Target (an OB-fold protein from Levilactobacillus): MSLDDFIGNPERYEGKNIKTSGTVSYIQRESDNNTMDYVVLNNSDDSAATVTEIEVEDMHDNHITEGDNITVEGGGLTQTVKLHGKTLKSDIIVDSVIVN

Starting design (a 65-residue minibinder): MEKRKLSPSERRWVRRMRRRLLYFARAAGIPPGGELSPDQARAIFSSNGFSASTIEVFLEMRASQ

Co-folded model of the target and the binder:
């Protein structure tokens, strides 16, 4: 599915399996008792973005860094998250990730 | 009627939402002593920016297990 469809309509995909792609624009490493990193994915023209949450193990194993184009599959949700001066309103809890 | 069976992806989503709930509860000083009540989950998730619709979907799916 398209990233734009998800970002524009996140309430349609709550708890539903989503497979989509985007460009990594920001990574916030979670500390302490969290095993997921926050990864911001931009659409193709950088006009919109969503948060994703990717296991630290998957981040390491796939060498995910800013600028990568990745495909994620996981469950959608609606959450307001402020990251690095941006306010984002959707999230995907990622089950699997591929660097394209 | 509520869903009685969750798909594999729904079960994973609920499990990960439970982990998120416990993480936020611990950050708020609430020790885990078992499953948090629906009212506790609503308070914790809403304080962390989750929408009411996401919270209710989670509670419905959790109750179906």
């Amino acid at each position: 599915m398209s990233l734009d469809d998800f970002i524009g309509n996140p309430e349609r995909y709550e708890g539903k399996n989503i497979k989509t792609s985007g460009t990594v624009s920001y990574i916030q490493r979670e500390s302490d008792n969290n095993t997921m990193d926050y990864v911001v994915l931009n659409n193709s023209d950088d006009s919109a973005a969503t948060v994703t949450e990717i296991e630290v193990e998957d981040m390491h194993d796939n060498h995910i860094t800013e600028g990568d184009n990745i495909t994620v599959e996981g469950g959608g949700l609606t959450q307001t998250v402020k990251l690095h001066g941006k306010t984002l309103k959707s999230d995907i809890i990622v089950d699997s990730v591929i660097v394209n | 009627m509520e869903k009685r069976k969750l798909s594999p992806s729904e079960r994973r989503w609920v499990r990960r939402m439970r982990r998120r709930l416990l993480y936020f509860a611990r950050a708020a000083g609430i020790p885990p002593g078992g499953e948090l009540s629906p009212d506790q989950a609503r308070a914790i998730f809403s304080s962390n920016g989750f929408s009411a619709s996401t919270i209710e979907v989670f509670l419905e799916m959790r109750a179906s297990q």

The site was a mostly β-strand surface. The binder's first helix lay over target Ile93 and the acidic Glu53, Glu55 and Asp95, while the loop between its second and third helices ran along target residues 77–80. The third helix began beside target Glu14. All structures and outcomes here were computed by a predictive model rather than measured in an assay.

The first mutant was N48S+V57P. Binder Asn48, in helix 2, made a backbone hydrogen bond to target Gln79, and Val57, in helix 3, rested against target Glu14. The model estimated that the pair greatly diminished binding, and it found no reliable pose. Proline may have distorted helix 3, though a contribution from Ser48 could not be excluded.

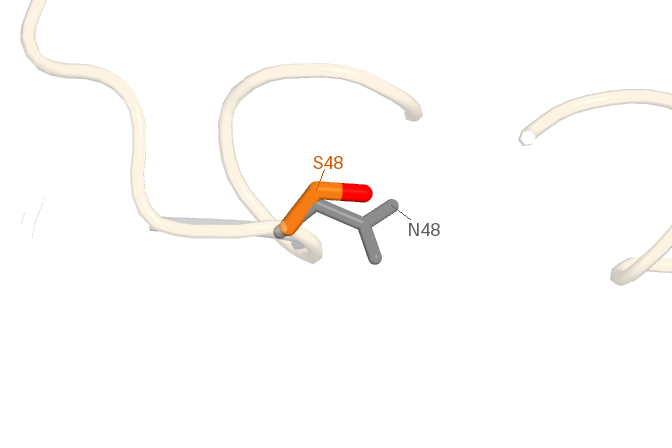
N48S overlaid on the earlier pose, with the old side chain gray and the new one orange; target residues, blue in close-ups, are too distant to appear here. Dashes in these pictures mark polar contacts in a single prediction; only those that persist from model to model count as bonds in the text.

T54Y replaced a helix 3 threonine that hydrogen-bonded to target Glu14 and the backbone of target Thr78. This substitution was predicted to strongly disfavor binding. The binder could no longer be placed with confidence, probably because a large ring could not fit where a short hydroxyl side chain had linked these parts of the target.

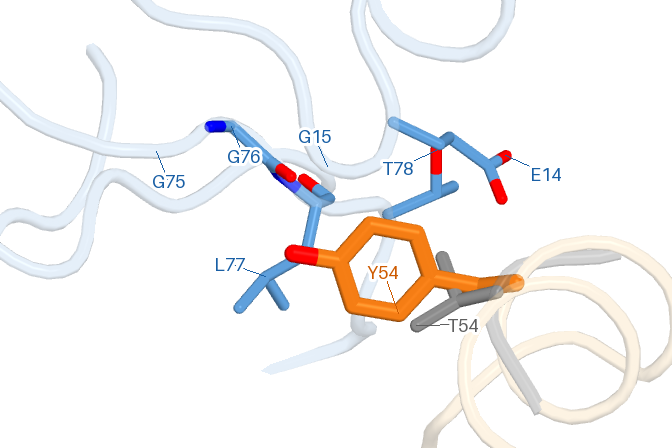
T54Y overlaid on the earlier pose, near target Glu14, Gly15 and residues 75–78.

In R16M+S53Y, binder Arg16 of helix 1 had formed salt bridges with target Glu55 and Asp95, leaned on Ile93 and hydrogen-bonded to the Val94 backbone. Binder Ser53 had hydrogen-bonded to target Glu14. Relative to the best design so far, the mutant was a far poorer predicted binder, with an uncertain pose. Lost charge at 16, added bulk at 53, or both could have been responsible.

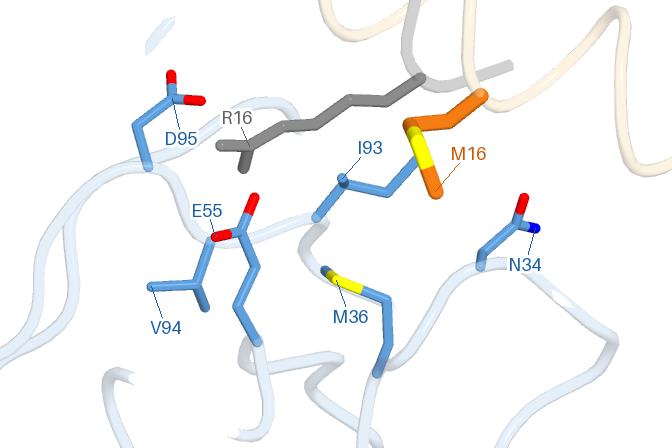
R16M with target Glu55, Ile93, Val94 and Asp95.

F50H+V57Y changed the binder's loop phenylalanine, which lay against target Leu77 and Gln79, and the valine beside target Glu14. Given these substitutions, the binder was expected to bind much worse. No trustworthy complex emerged. Histidine may have been too polar for Leu77, or tyrosine too large for position 57.

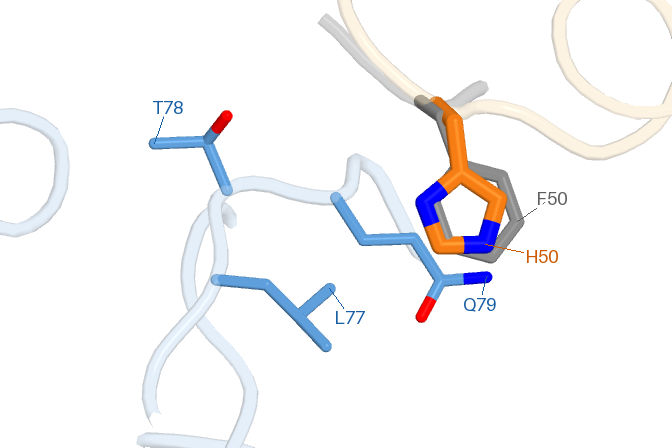
F50H with target Leu77, Thr78 and Gln79.

E10T+F50H combined the same loop substitution with one at helix 1 Glu10, which only grazed target Gly15. When these were introduced, the modelled complex was far weaker and its arrangement doubtful. Since Glu10 had contributed little contact, suspicion fell on His50, although it was never tested alone.

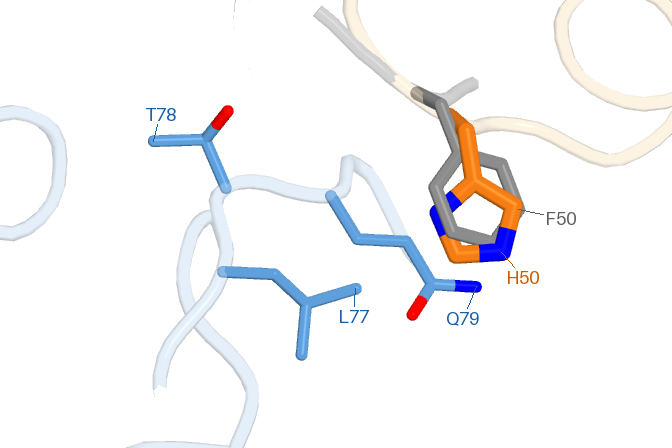
F50H, from the E10T+F50H mutant, beside target Leu77, Thr78 and Gln79.

A27K changed a helix 1 alanine that had no stable contact with the target. The model estimated that it greatly boosted binding, and it was carried forward. Lys27 formed a salt bridge with target Asp32, and elsewhere binder Ser51 gained a hydrogen bond to target Glu14 while Thr54 settled against that residue. The long, positive side chain plausibly reached an acidic loop that alanine could not.

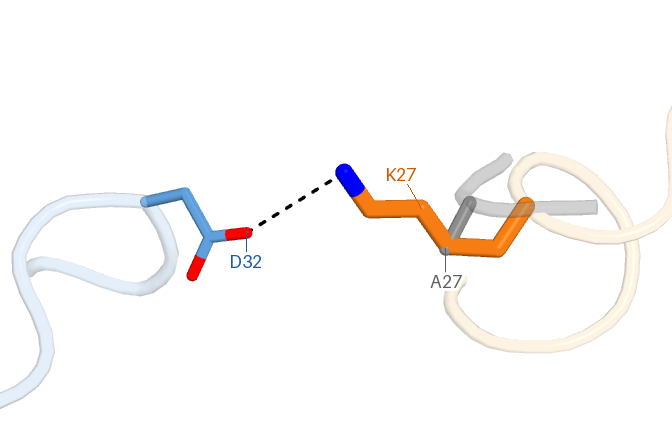
A27K with target Asp32.

W13T+T54H altered binder Trp13, which covered target Gly15 and Gly75 and hydrogen-bonded to the Gly76 backbone, along with Thr54, which engaged target Glu14 and Thr78. The pair was predicted to heavily disfavor binding, leaving no convincing pose. Glycines expose flat backbone that a broad indole can cover and threonine probably cannot. Histidine may also have crowded position 54, as tyrosine seemed to.

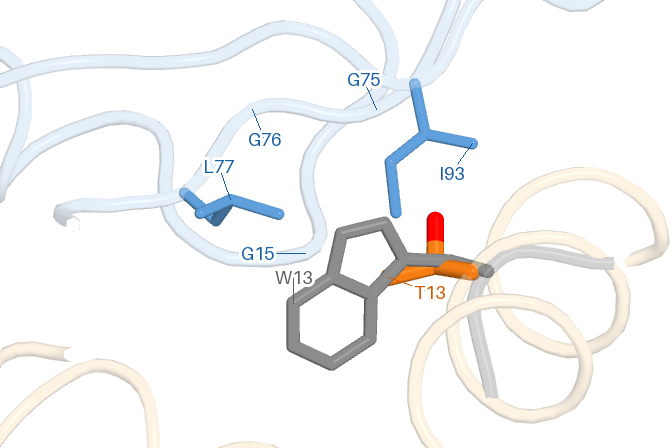
W13T overlaid on the earlier pose, near target Gly15, Gly75, Gly76, Leu77 and Ile93.

R12Q+M17E affected helix 1, where Arg12 lay against target Asp95 in a salt bridge and Met17 touched target Ile93. Compared with the best design so far, this made a much poorer binder in the prediction, and its position was unresolved. Removing a positive charge and adding a negative one likely suited the acidic surface badly, especially with glutamate facing hydrophobic Ile93.

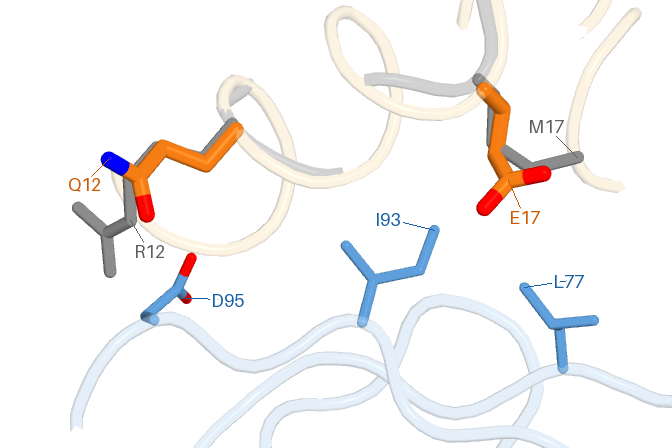
R12Q+M17E overlaid on the earlier pose, near target Leu77, Ile93 and Asp95.

In R19I+F50E, binder Arg19 of helix 1 had no persistent target contact at this stage, while Phe50 sat on target Leu77 and Gln79. With these substitutions, the binder was expected to bind far worse. It adopted a different pose, in which Ile19 met target Ile93 and Glu50 had no lasting partner. Loss of the aromatic anchor may have released the loop, but the substitutions were not separated.

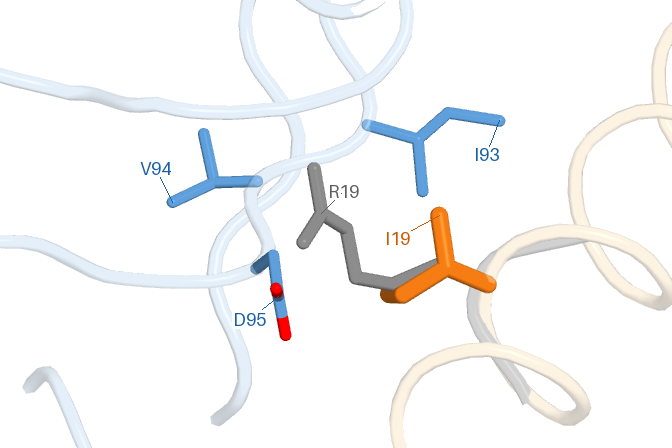
R19I with target Ile93, Val94 and Asp95, with the old binder overlaid on the new pose.

R19N+R20L replaced the same Arg19 and its neighbor Arg20, which by then formed salt bridges with target Glu53 and Asp91 and a hydrogen bond with Gln79. Once these were introduced, the computed complex was much weaker, with no dependable geometry. Leucine could make none of those polar interactions, and the helix also lost positive charge.

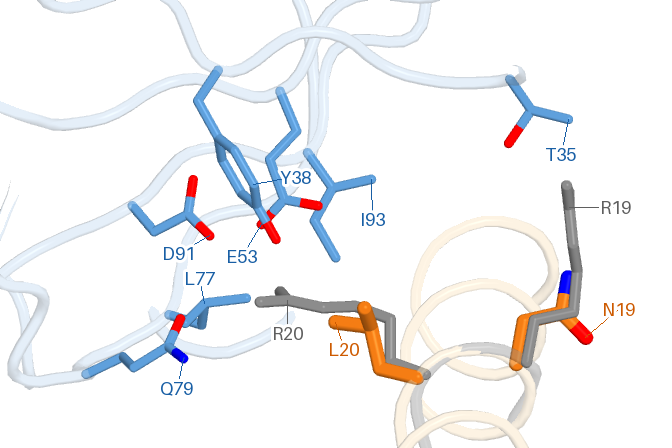
R19N+R20L overlaid on the earlier pose, near target Tyr38, Glu53, Gln79, Asp91 and Ile93.

N48L+V57N returned to binder Asn48, whose backbone bonded to target Gln79, and Val57, beside target Glu14. The model estimated sharply diminished binding and could not settle on a pose. The Asn48 contact did not explain this, since leucine retains the backbone. Asparagine at 48 may have shaped the adjoining loop, or position 57 may have needed a compact nonpolar residue.

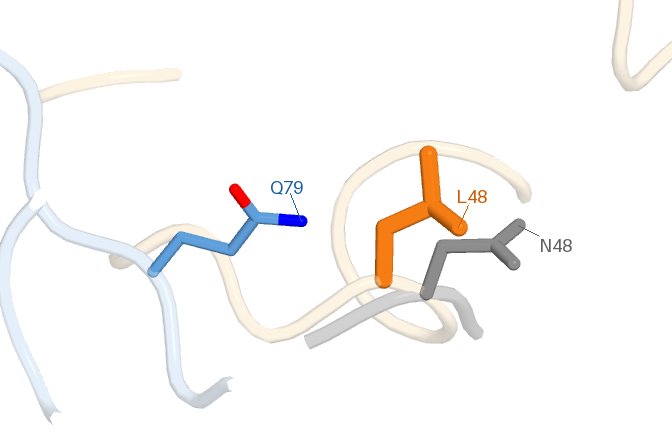
N48L overlaid on the earlier pose, near target Gln79.

R16K+S64N changed the binder arginine that engaged target Glu55, Ile93, Val94 and Asp95, plus a helix 3 serine with no regular target contact. The pair was predicted to favor binding and was kept. Lys16 preserved the arginine's interactions, Asn64 stayed off the target, and binder Arg19 regained a salt bridge with target Glu55 seen in the starting design. The smaller lysine may have made room for Arg19, though neither substitution was tested alone.

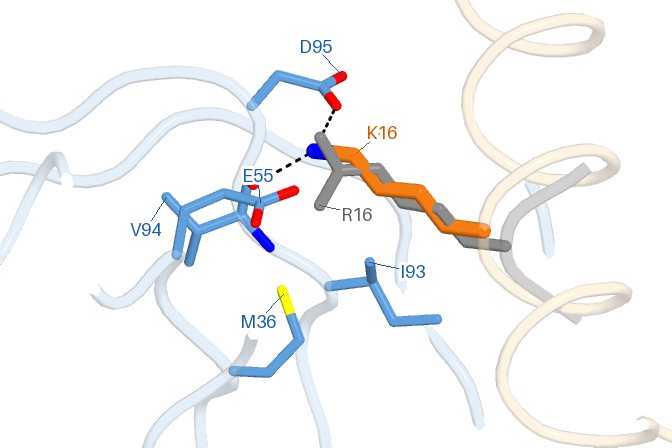
R16K with target Met36, Glu55, Ile93, Val94 and Asp95.

P38D+A41S changed helix 2 residues that lacked consistent contact with the target. Relative to the best design so far, the mutant was a roughly equivalent predicted binder and was not kept. The new residues also stayed clear of the target, which probably explained the tolerance.

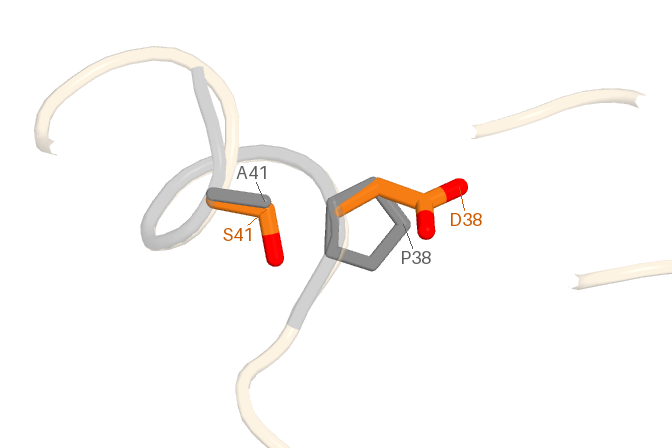
P38D+A41S, with no target residue near enough to draw.

F24L+R26Y altered helix 1, where Phe24 had no sustained target contact and Arg26 rested on target Asn33. Given this pair, the binder was expected to bind about the same, and it was set aside. Leu24 found no partner and Tyr26 only brushed Asn33, suggesting that this edge contact mattered little.

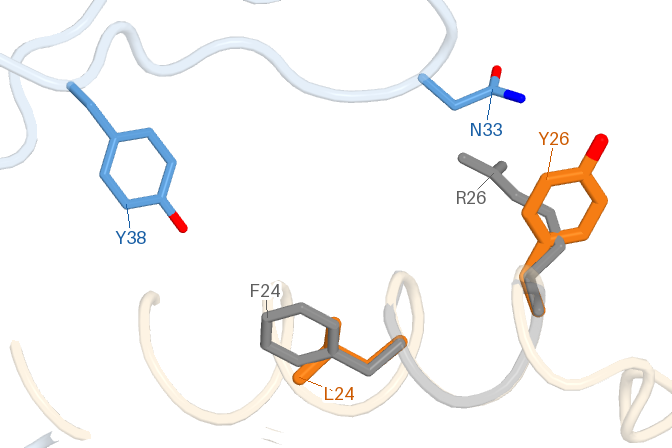
F24L+R26Y with target Asn33 and Tyr38.

K16Y+S53Y replaced the binder lysine paired with target Glu55 and Asp95 and the serine bonded to target Glu14. When these were introduced, the predicted complex was far weaker and lacked a credible pose. As with R16M+S53Y, charge was lost at 16 and bulk added at 53, so the effects could not be told apart.

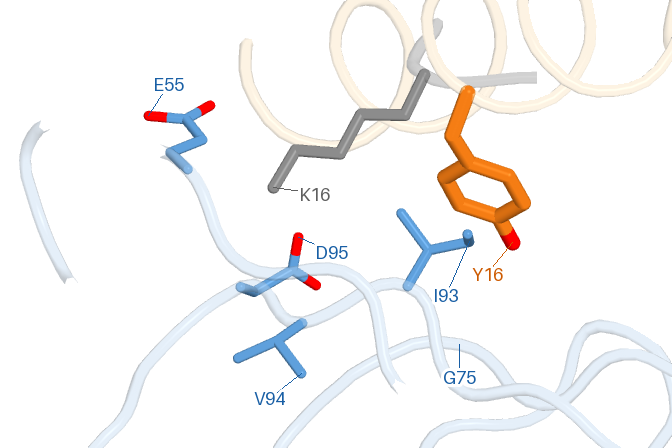
K16Y with target Glu55, Gly75, Ile93, Val94 and Asp95.

E2P+P31K changed binder loop residues that had no steady hold on the target. The model estimated that the pair boosted binding, and it was kept. Neither new residue formed a lasting contact, so the contacts did not explain the gain. A more positive net charge may have suited the acidic target.

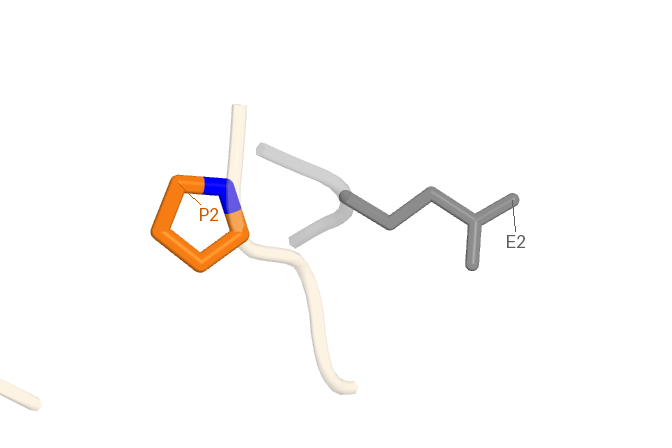
E2P, with no target residue near enough to draw.

The best design overall carried E2P+R16K+A27K+P31K+S64N: MPKRKLSPSERRWVRKMRRRLLYFARKAGIKPGGELSPDQARAIFSSNGFSASTIEVFLEMRANQ

It was predicted to bind far better than the starting design, with a confidently modelled interface. The salt bridges from binder Lys27 to target Asp32 and from Lys16 to Glu55 were no longer evident, and binder Tyr23 lay against Asp32, so those particular pairings were uncertain.

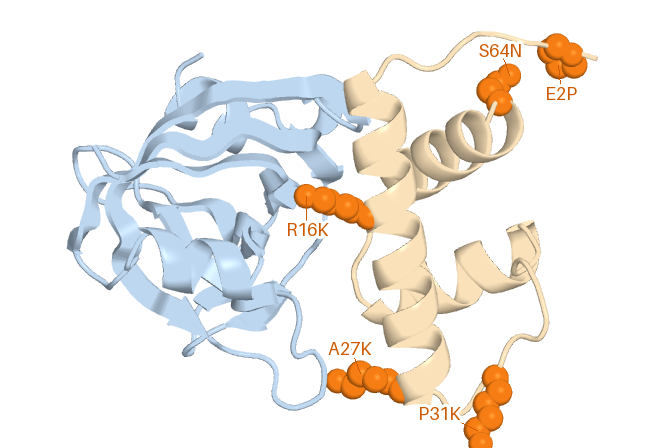
The final complex, with the target pale blue, the binder pale orange and side chains that differ from the start as orange spheres.

The predictions favored a positively charged first helix, with binder positions 12 and 16 facing target Asp95, 19 facing Glu55, 20 facing Glu53, and lysine at 27 near the Asp32 loop. Broad or hydrophobic side chains completed that face: Trp13 over the target's glycines and Met17 on Ile93, with Phe50 of the loop on Leu77. Binder residues 48–51 held target residues 78–80 largely through backbone hydrogen bonds, while small hydroxyl side chains at 51, 53 and 54 and a compact Val57 surrounded target Glu14. The predictions argued against removing positive charge from the contact face, making the hydrophobic anchors polar, or adding bulk or proline near Glu14. Of these warnings, only tyrosine at 54 was tested on its own.